Editing a minibinder against a Desulfovibrio SRPBCC protein

The target is an SRPBCC family protein from Desulfovibrio, and the sequence used here may be one domain of it. Its binding site combines hydrophobic strand residues, loops bearing both nonpolar and acidic side chains, and a helical surface where charged and nonpolar residues lie side by side.

Target sequence: MIKMSLELPVNATPQNIWRVYREFSLRKQWETDLEALELDGPFTAGVGGTFLLTGMPPIRFVLTEVQPHRCFRDVVDLAGVGQLEFGHEIFEGDGQCFVRHSISFLLKSDEITGERYAFFQKVTKDLTDVLWRLKIVAESL

Starting binder, 86 residues: SYASLFNALLSLVFFFAGNISSMTKEEVEFFLPFLKHAIKRFERMIEEGDDDDDDSARRRLEKMRNMQEALEEQLEELEEEEEEEQ

Backbone model:
Amino acid sequence: MIKMSLELPVNATPQNIWRVYREFSLRKQWETDLEALELDGPFTAGVGGTFLLTGMPPIRFVLTEVQPHRCFRDVVDLAGVGQLEFGHEIFEGDGQCFVRHSISFLLKSDEITGERYAFFQKVTKDLTDVLWRLKIVAESL
Amino acid sequence: SYASLFNALLSLVFFFAGNISSMTKEEVEFFLPFLKHAIKRFERMIEEGDDDDDDSARRRLEKMRNMQEALEEQLEELEEEEEEEQ
Repeated sequence: MIKMSLELPVNATPQNIWRVYREFSLRKQWETDLEALELDGPFTAGVGGTFLLTGMPPIRFVLTEVQPHRCFRDVVDLAGVGQLEFGHEIFEGDGQCFVRHSISFLLKSDEITGERYAFFQKVTKDLTDVLWRLKIVAESL
Repeated sequence: SYASLFNALLSLVFFFAGNISSMTKEEVEFFLPFLKHAIKRFERMIEEGDDDDDDSARRRLEKMRNMQEALEEQLEELEEEEEEEQ
């Protein structure tokens, strides 16, 4: 498994940050390539869904963890390549709120090859920009 | 952003270009629809794009179309192998 994460302080309440994740009009402001999101059921662990990204076929995901105002995680299955897990966490320390975004690549093979590592580098390339945009949106509420 | 996922998957497709015969059926079945979608995206870009970028985009589109044909051939071979392994 290869994992990358970044956390930033966010001057907003956990409730407002959660709104930025859950209200689609707000989510589009930081996930700018997200054209649509459909859930098969409620926003809870085990529920699947489909997101439509600019220039991509529809992508299936499954929610693996949901704790309102705290975190959610989703997994995208890449068939013979492996799985991508996207983590989103809200936490507080010393009167300050933080957000952590994580991307984990679970490979089908035990060996991390150069091309699999390069794939992960490309998948994570904009993680810093995405998290910054989330911070701006949340702090504007 | 998931725009990074598109470019990452496209890079993996071109990595397989030199080694299609080693791809599993699961890999071919995953990448073939993605490649078809990417071809349509590049076709739209060329129709709407700046003339300065046309030659590079057209060469990449031709490479993707050749890859689509090769993947379709590999899928047929893998389906034949499964039938023989009864």

All structures and binding outcomes here are predictions, with no experimental measurements behind them. Each variant is made from the best design so far, called the parent, and compared with it.

The first variant combines F16M, E26K and F30L. In the binder, Phe16 has no steady target contact, Glu26 meets target Ala79 and forms a salt bridge with Lys108, and Phe30 rests against target Leu78 and Ala79. The combination is predicted to be neutral, so the parent stays. Met16 reaches target Val81, but Lys26 loses the salt bridge and Leu30 keeps only Leu78. Gains and losses may cancel.

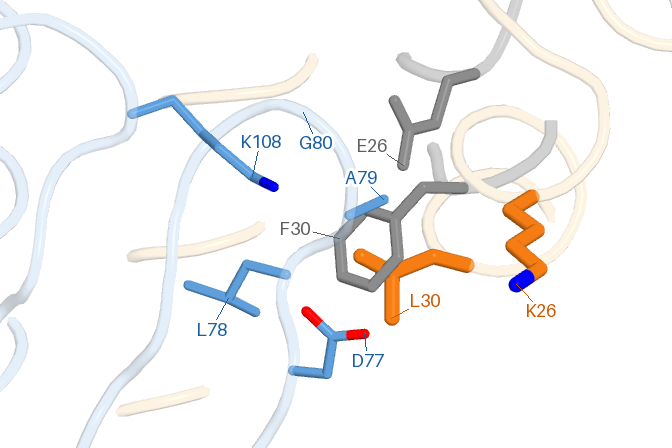
F30L and E26K near target Leu78, Ala79 and Lys108, with old side chains in gray, new ones in orange and target residues in blue. Here and below, any dashes link polar atoms that lie close in one sampled model; the description keeps to bonds found in a majority of the models.

Next come F6M, F15H and E26Y together. Binder Phe6 lies against target Met56, Phe15 against target Glu115, and Glu26 between target Ala79 and Lys108. Predicted binding is about the same, and the edits are set aside. Met6 keeps the Met56 contact, His15 hydrogen bonds to target Glu115 and Arg116, and Tyr26 to target Asp77. Such bonds compete with water, which may limit their value.

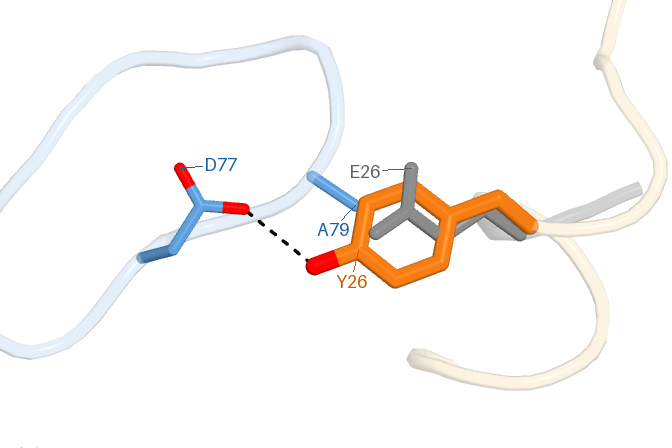
E26Y beside target Asp77 and Ala79, with the old binder laid onto the new pose.

Y2L changes the binder's N-terminal loop, where Tyr2 touches target Asp33 and Leu53 and makes a backbone hydrogen bond to Asp33. The edit is neutral in silico and is not kept. Leu2 settles among target Glu31, Phe51, Leu53 and Phe86, so wider nonpolar contact perhaps just offsets the lost hydrogen bond.

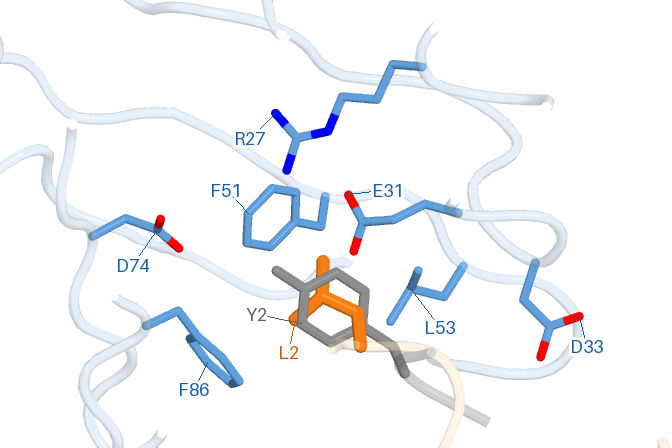
Y2L among target Glu31, Asp33, Phe51, Leu53 and Phe86.

E26D shortens the acid in the binder's second helix that contacts target Ala79 and Lys108. Predicted binding holds level, and Glu26 remains. Asp26 only grazes Ala79 and makes no salt bridge, suggesting that the pairing with Lys108 contributes little.

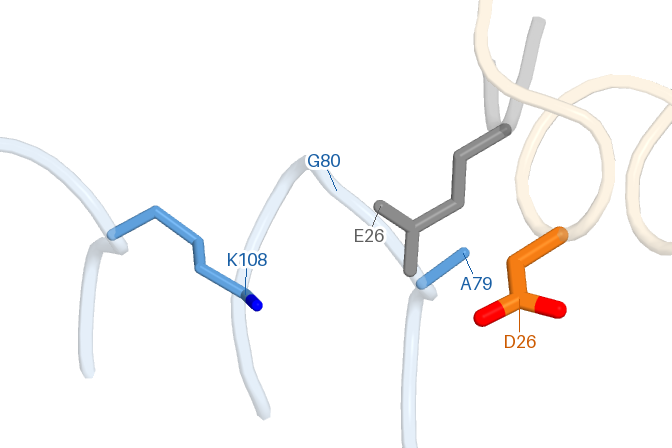
E26D near target Ala79, Gly80 and Lys108.

Farther along that helix, H37Y replaces a histidine lying against target Met56 and Pro57. This variant performs like the parent in silico and is left behind. Tyr37 keeps both contacts, adds target Gly55 and hydrogen bonds to the Met56 backbone. The added contacts do not explain why there is no benefit.

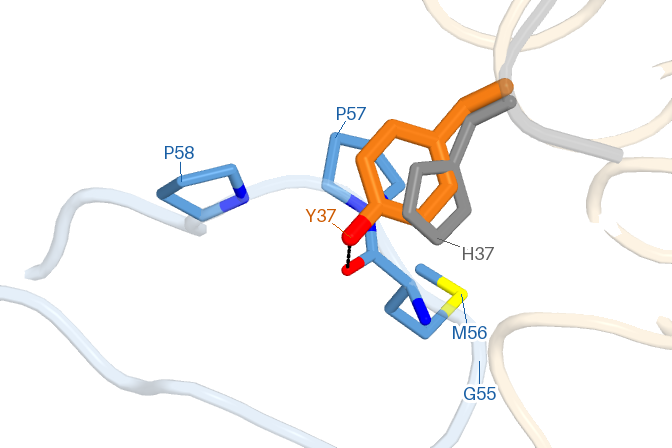
H37Y beside target Gly55, Met56 and Pro57.

E26Y now appears alone, removing the glutamate that meets target Ala79 and Lys108. It is predicted to be neutral, leaving the parent unchanged. Tyr26 retains Ala79 and hydrogen bonds to target Asp77, while binder Pro33 and Phe34 gain contact with target Pro57. Position 26 seems fairly indifferent to these exchanges of polar partners.

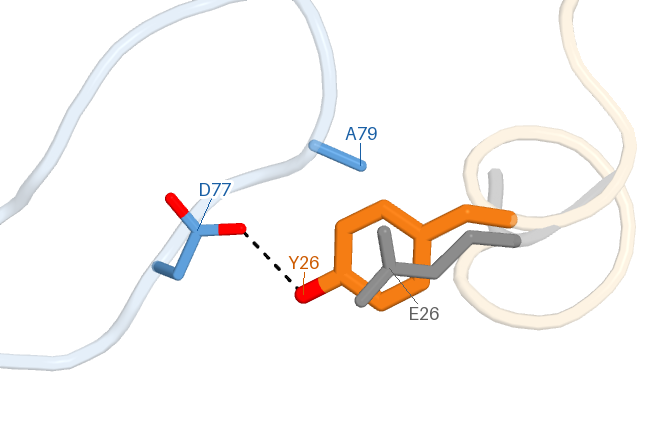
E26Y with target Asp77 and Ala79, the old binder superimposed on the new pose.

Y2F removes the hydroxyl from binder Tyr2, the neighbor of target Asp33 and Leu53. Predicted binding scarcely moves, and tyrosine stays. Phe2 contacts target Phe51 and Leu53 but gives up the backbone bond to Asp33. Taken with Y2L, this suggests that the patch accepts several sizable hydrophobic side chains.

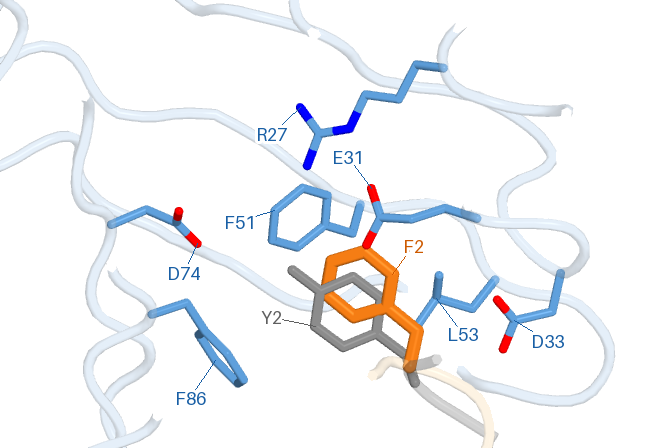
Y2F near target Asp33, Phe51, Leu53 and Phe86.

F6R puts a positive charge in the binder's first helix, where Phe6 leans on target Met56. The variant outperforms the parent in silico and takes its place. Arg6 still touches Met56, and it adds a salt bridge with target Asp33 and a hydrogen bond to the target's Thr54 backbone. Arginine probably suits this spot because its long stem preserves packing while its charged tip reaches polar partners. Nearby changes may also help: binder Tyr2 gains hydrogen bonds to target Glu31 and Asp74, and binder Ser1 trades a backbone bond to target Asp126 for contact with Val130.

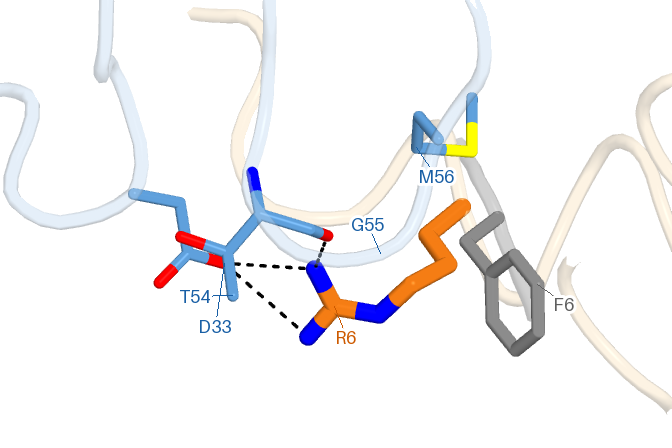
F6R with target Asp33, Thr54, Gly55 and Met56.

On the parent carrying Arg6, F15A trims a first-helix ring that rests against target Glu115. Predicted binding is stronger, and this variant becomes the parent. Ala15 still touches Glu115, so the contacts do not explain the gain. Alanine favors helices, and a bulky ring may have little to offer beside a charged residue.

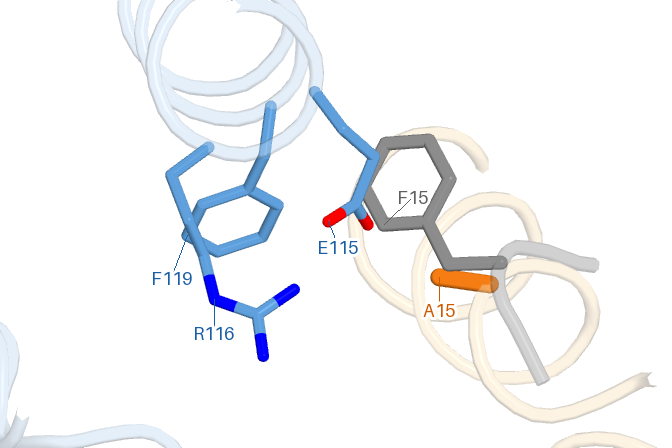
F15A near target Glu115, Arg116 and Phe119.

F30I alters the second helix, where the parent's Phe30 spans target Asp77, Leu78 and Ala79. The edit is predicted to be strongly deleterious and is dropped. Ile30 keeps Leu78 and Ala79, but elsewhere binder Arg6 loses its salt bridge, binder Leu5 leaves target Phe51, and binder Arg41 loses a hydrogen bond to target Gly55. Branching close to the backbone may shift how the whole binder sits. Leucine was tolerated here, though with other edits and an earlier parent.

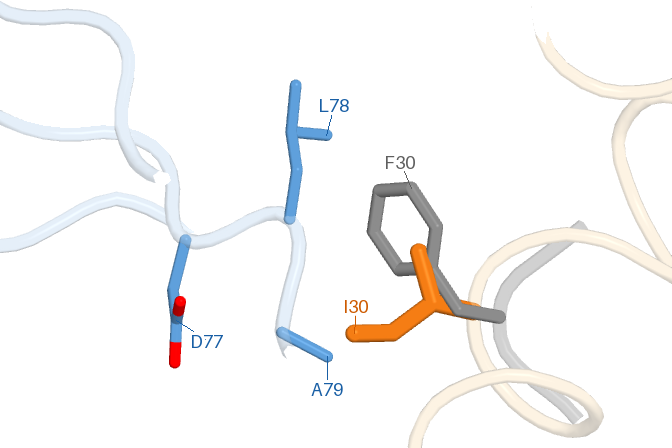
F30I against target Asp77, Leu78 and Ala79.

A15M, E26L and F30W are tried together. Binder Ala15 touches target Glu115, Glu26 lies on target Ala79 near the like-charged Asp77, and Phe30 covers that same target loop. The variant underperforms badly in silico, so the parent stands. The binder cannot be placed reliably, leaving no new contacts to read. Larger side chains at 15 or 30 could crowd the interface, but no single edit can be blamed.

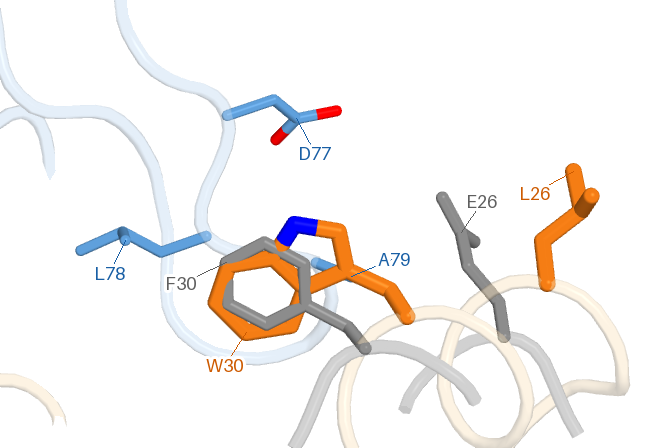
F30W and E26L with target Asp77, Leu78 and Ala79.

R41Y replaces the second-helix arginine that hydrogen bonds to the backbone of target Gly55. Predicted binding is much weaker, and Arg41 is retained. Tyr41 lies against target Thr54 and Gly55 without that bond, while binder Leu5 moves from target Phe51 to Met56 and binder Phe16 leaves target Val81. This stretch of backbone seems to prefer a long, flexible hydrogen bond donor to a ring.

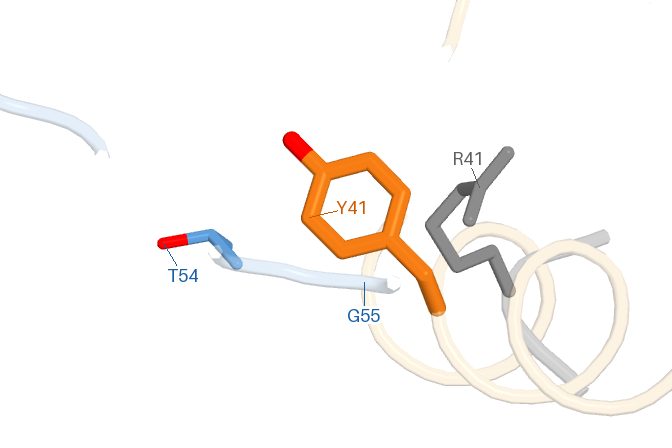
R41Y beside target Thr54 and Gly55.

Another variant joins A8F, E26K and E27Y. Binder Ala8 nestles among target Phe119, Lys122 and Val123, while binder Glu26 and Glu27 touch target Ala79 and Gly80, respectively. The set is predicted to be highly deleterious and is discarded. No dependable model of the complex emerges. A ring in the small space around Ala8 is a plausible cause, although this variant does not isolate it.

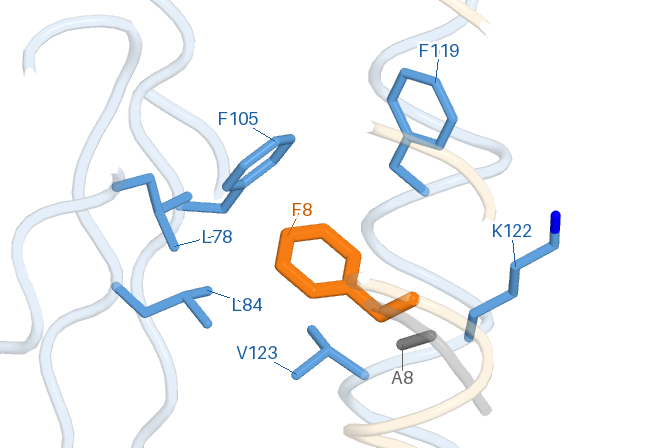
A8F among target Leu78, Phe119, Lys122 and Val123.

E27H changes only the binder glutamate resting on target Gly80. It underperforms in silico and is not carried forward. His27 instead contacts target Ala79 and hydrogen bonds to its backbone. The new bond apparently does not compensate for leaving Gly80, where a flexible chain may fit more easily than a ring.

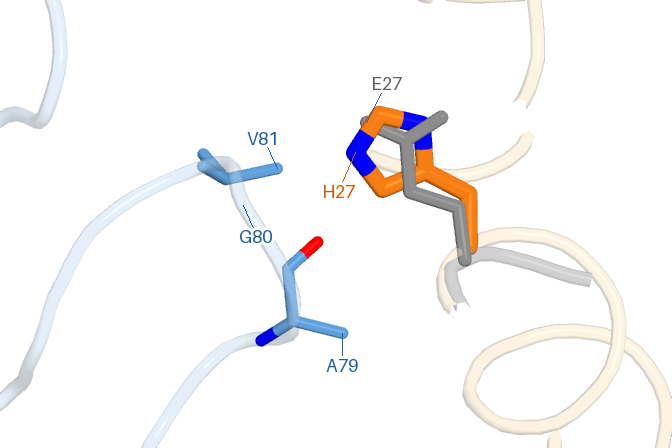
E27H near target Ala79, Gly80 and Val81.

A8Y is a single edit at the binder alanine facing target Phe119, Lys122 and Val123. Predicted binding is far weaker, and the parent keeps Ala8. The binder's placement is too uncertain to assign contacts. Here the loss belongs to position 8 alone, supporting the inference that the binder and target helices approach too closely to admit an aromatic ring.

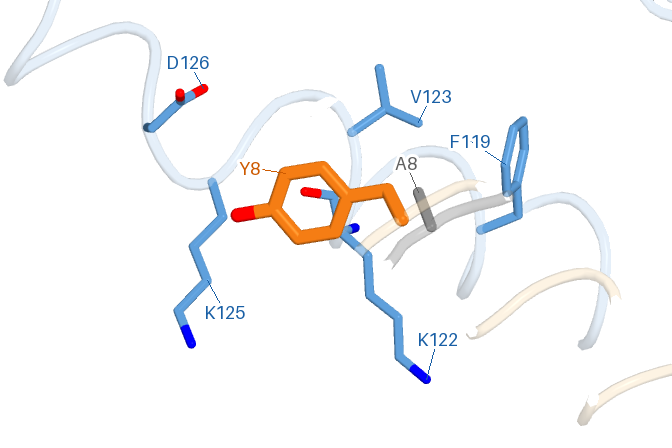
A8Y with target Phe119, Lys122, Val123 and Asp126.

A3S, S4G and E27M come as a group. Binder Ala3 only brushes target Asp126, Ser4 hydrogen bonds to it, and Glu27 lies on target Gly80. The combination is predicted to be beneficial and becomes the parent. Ser3 takes over the bond to Asp126, Gly4 makes only faint contact, and Met27 stays on Gly80, while binder Phe16 loses touch with target Val81. The relocated bond may have better geometry, or an uncharged chain may suit Gly80, but the edits' contributions cannot be separated.

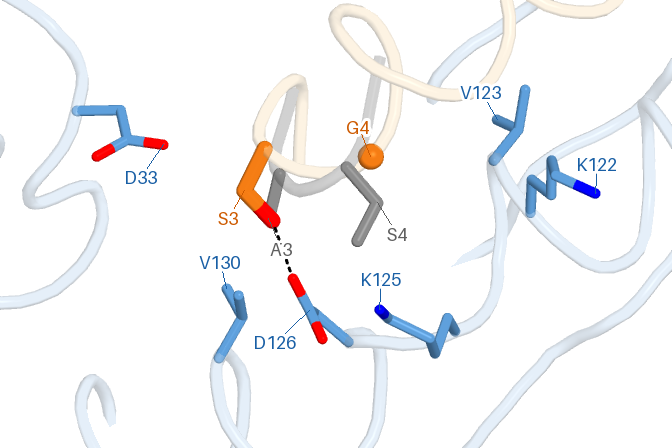
S4G and A3S near target Lys122, Val123 and Asp126.

The best design overall carries A3S, S4G, F6R, F15A and E27M. Its predicted binding is far stronger than that of the starting binder, and its interface is modelled with confidence.

Final sequence: SYSGLRNALLSLVFAFAGNISSMTKEMVEFFLPFLKHAIKRFERMIEEGDDDDDDSARRRLEKMRNMQEALEEQLEELEEEEEEEQ

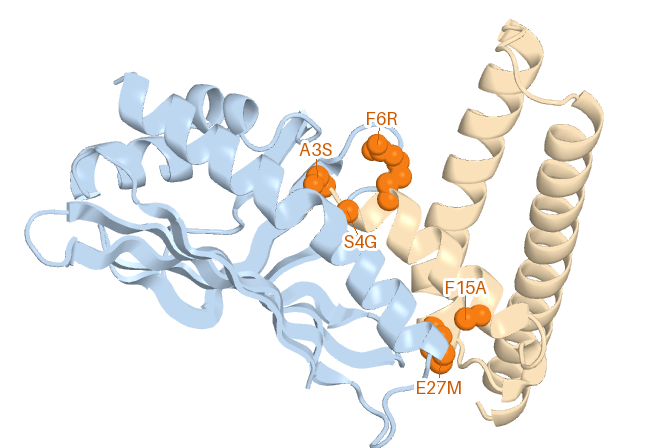
The final complex, with the target in pale blue, the binder in pale orange and side chains that differ from the start as orange spheres.

For this target, the predictions favor a hydrophobic contact surface with well-placed polar groups around it. Binder Tyr2 and Leu5 cover target Phe51 and Leu53, with leucine or phenylalanine also tolerated at position 2 in the starting design. Binder Leu9 and Leu12 meet target Phe119, Phe31 meets target Val81, and Phe34 meets target Met56, Pro57 and Ile59, although no edit tests these four positions. Arginine is favored at binder position 6, reaching target Asp33 and the Thr54 backbone, and at 41, reaching the target's Gly55 backbone. Alanine is favored at 8 and 15, and phenylalanine is the safest choice at 30. Binder Ser3, Gly4 and Met27 are supported as a set.

The predictions argue against aromatic bulk at binder position 8, histidine at 27, isoleucine at 30 and tyrosine at 41. Extra hydrogen bonds from positions 26 and 37 bring no predicted gain, so a close fit that preserves the arginine contacts appears to matter more than simply adding interactions.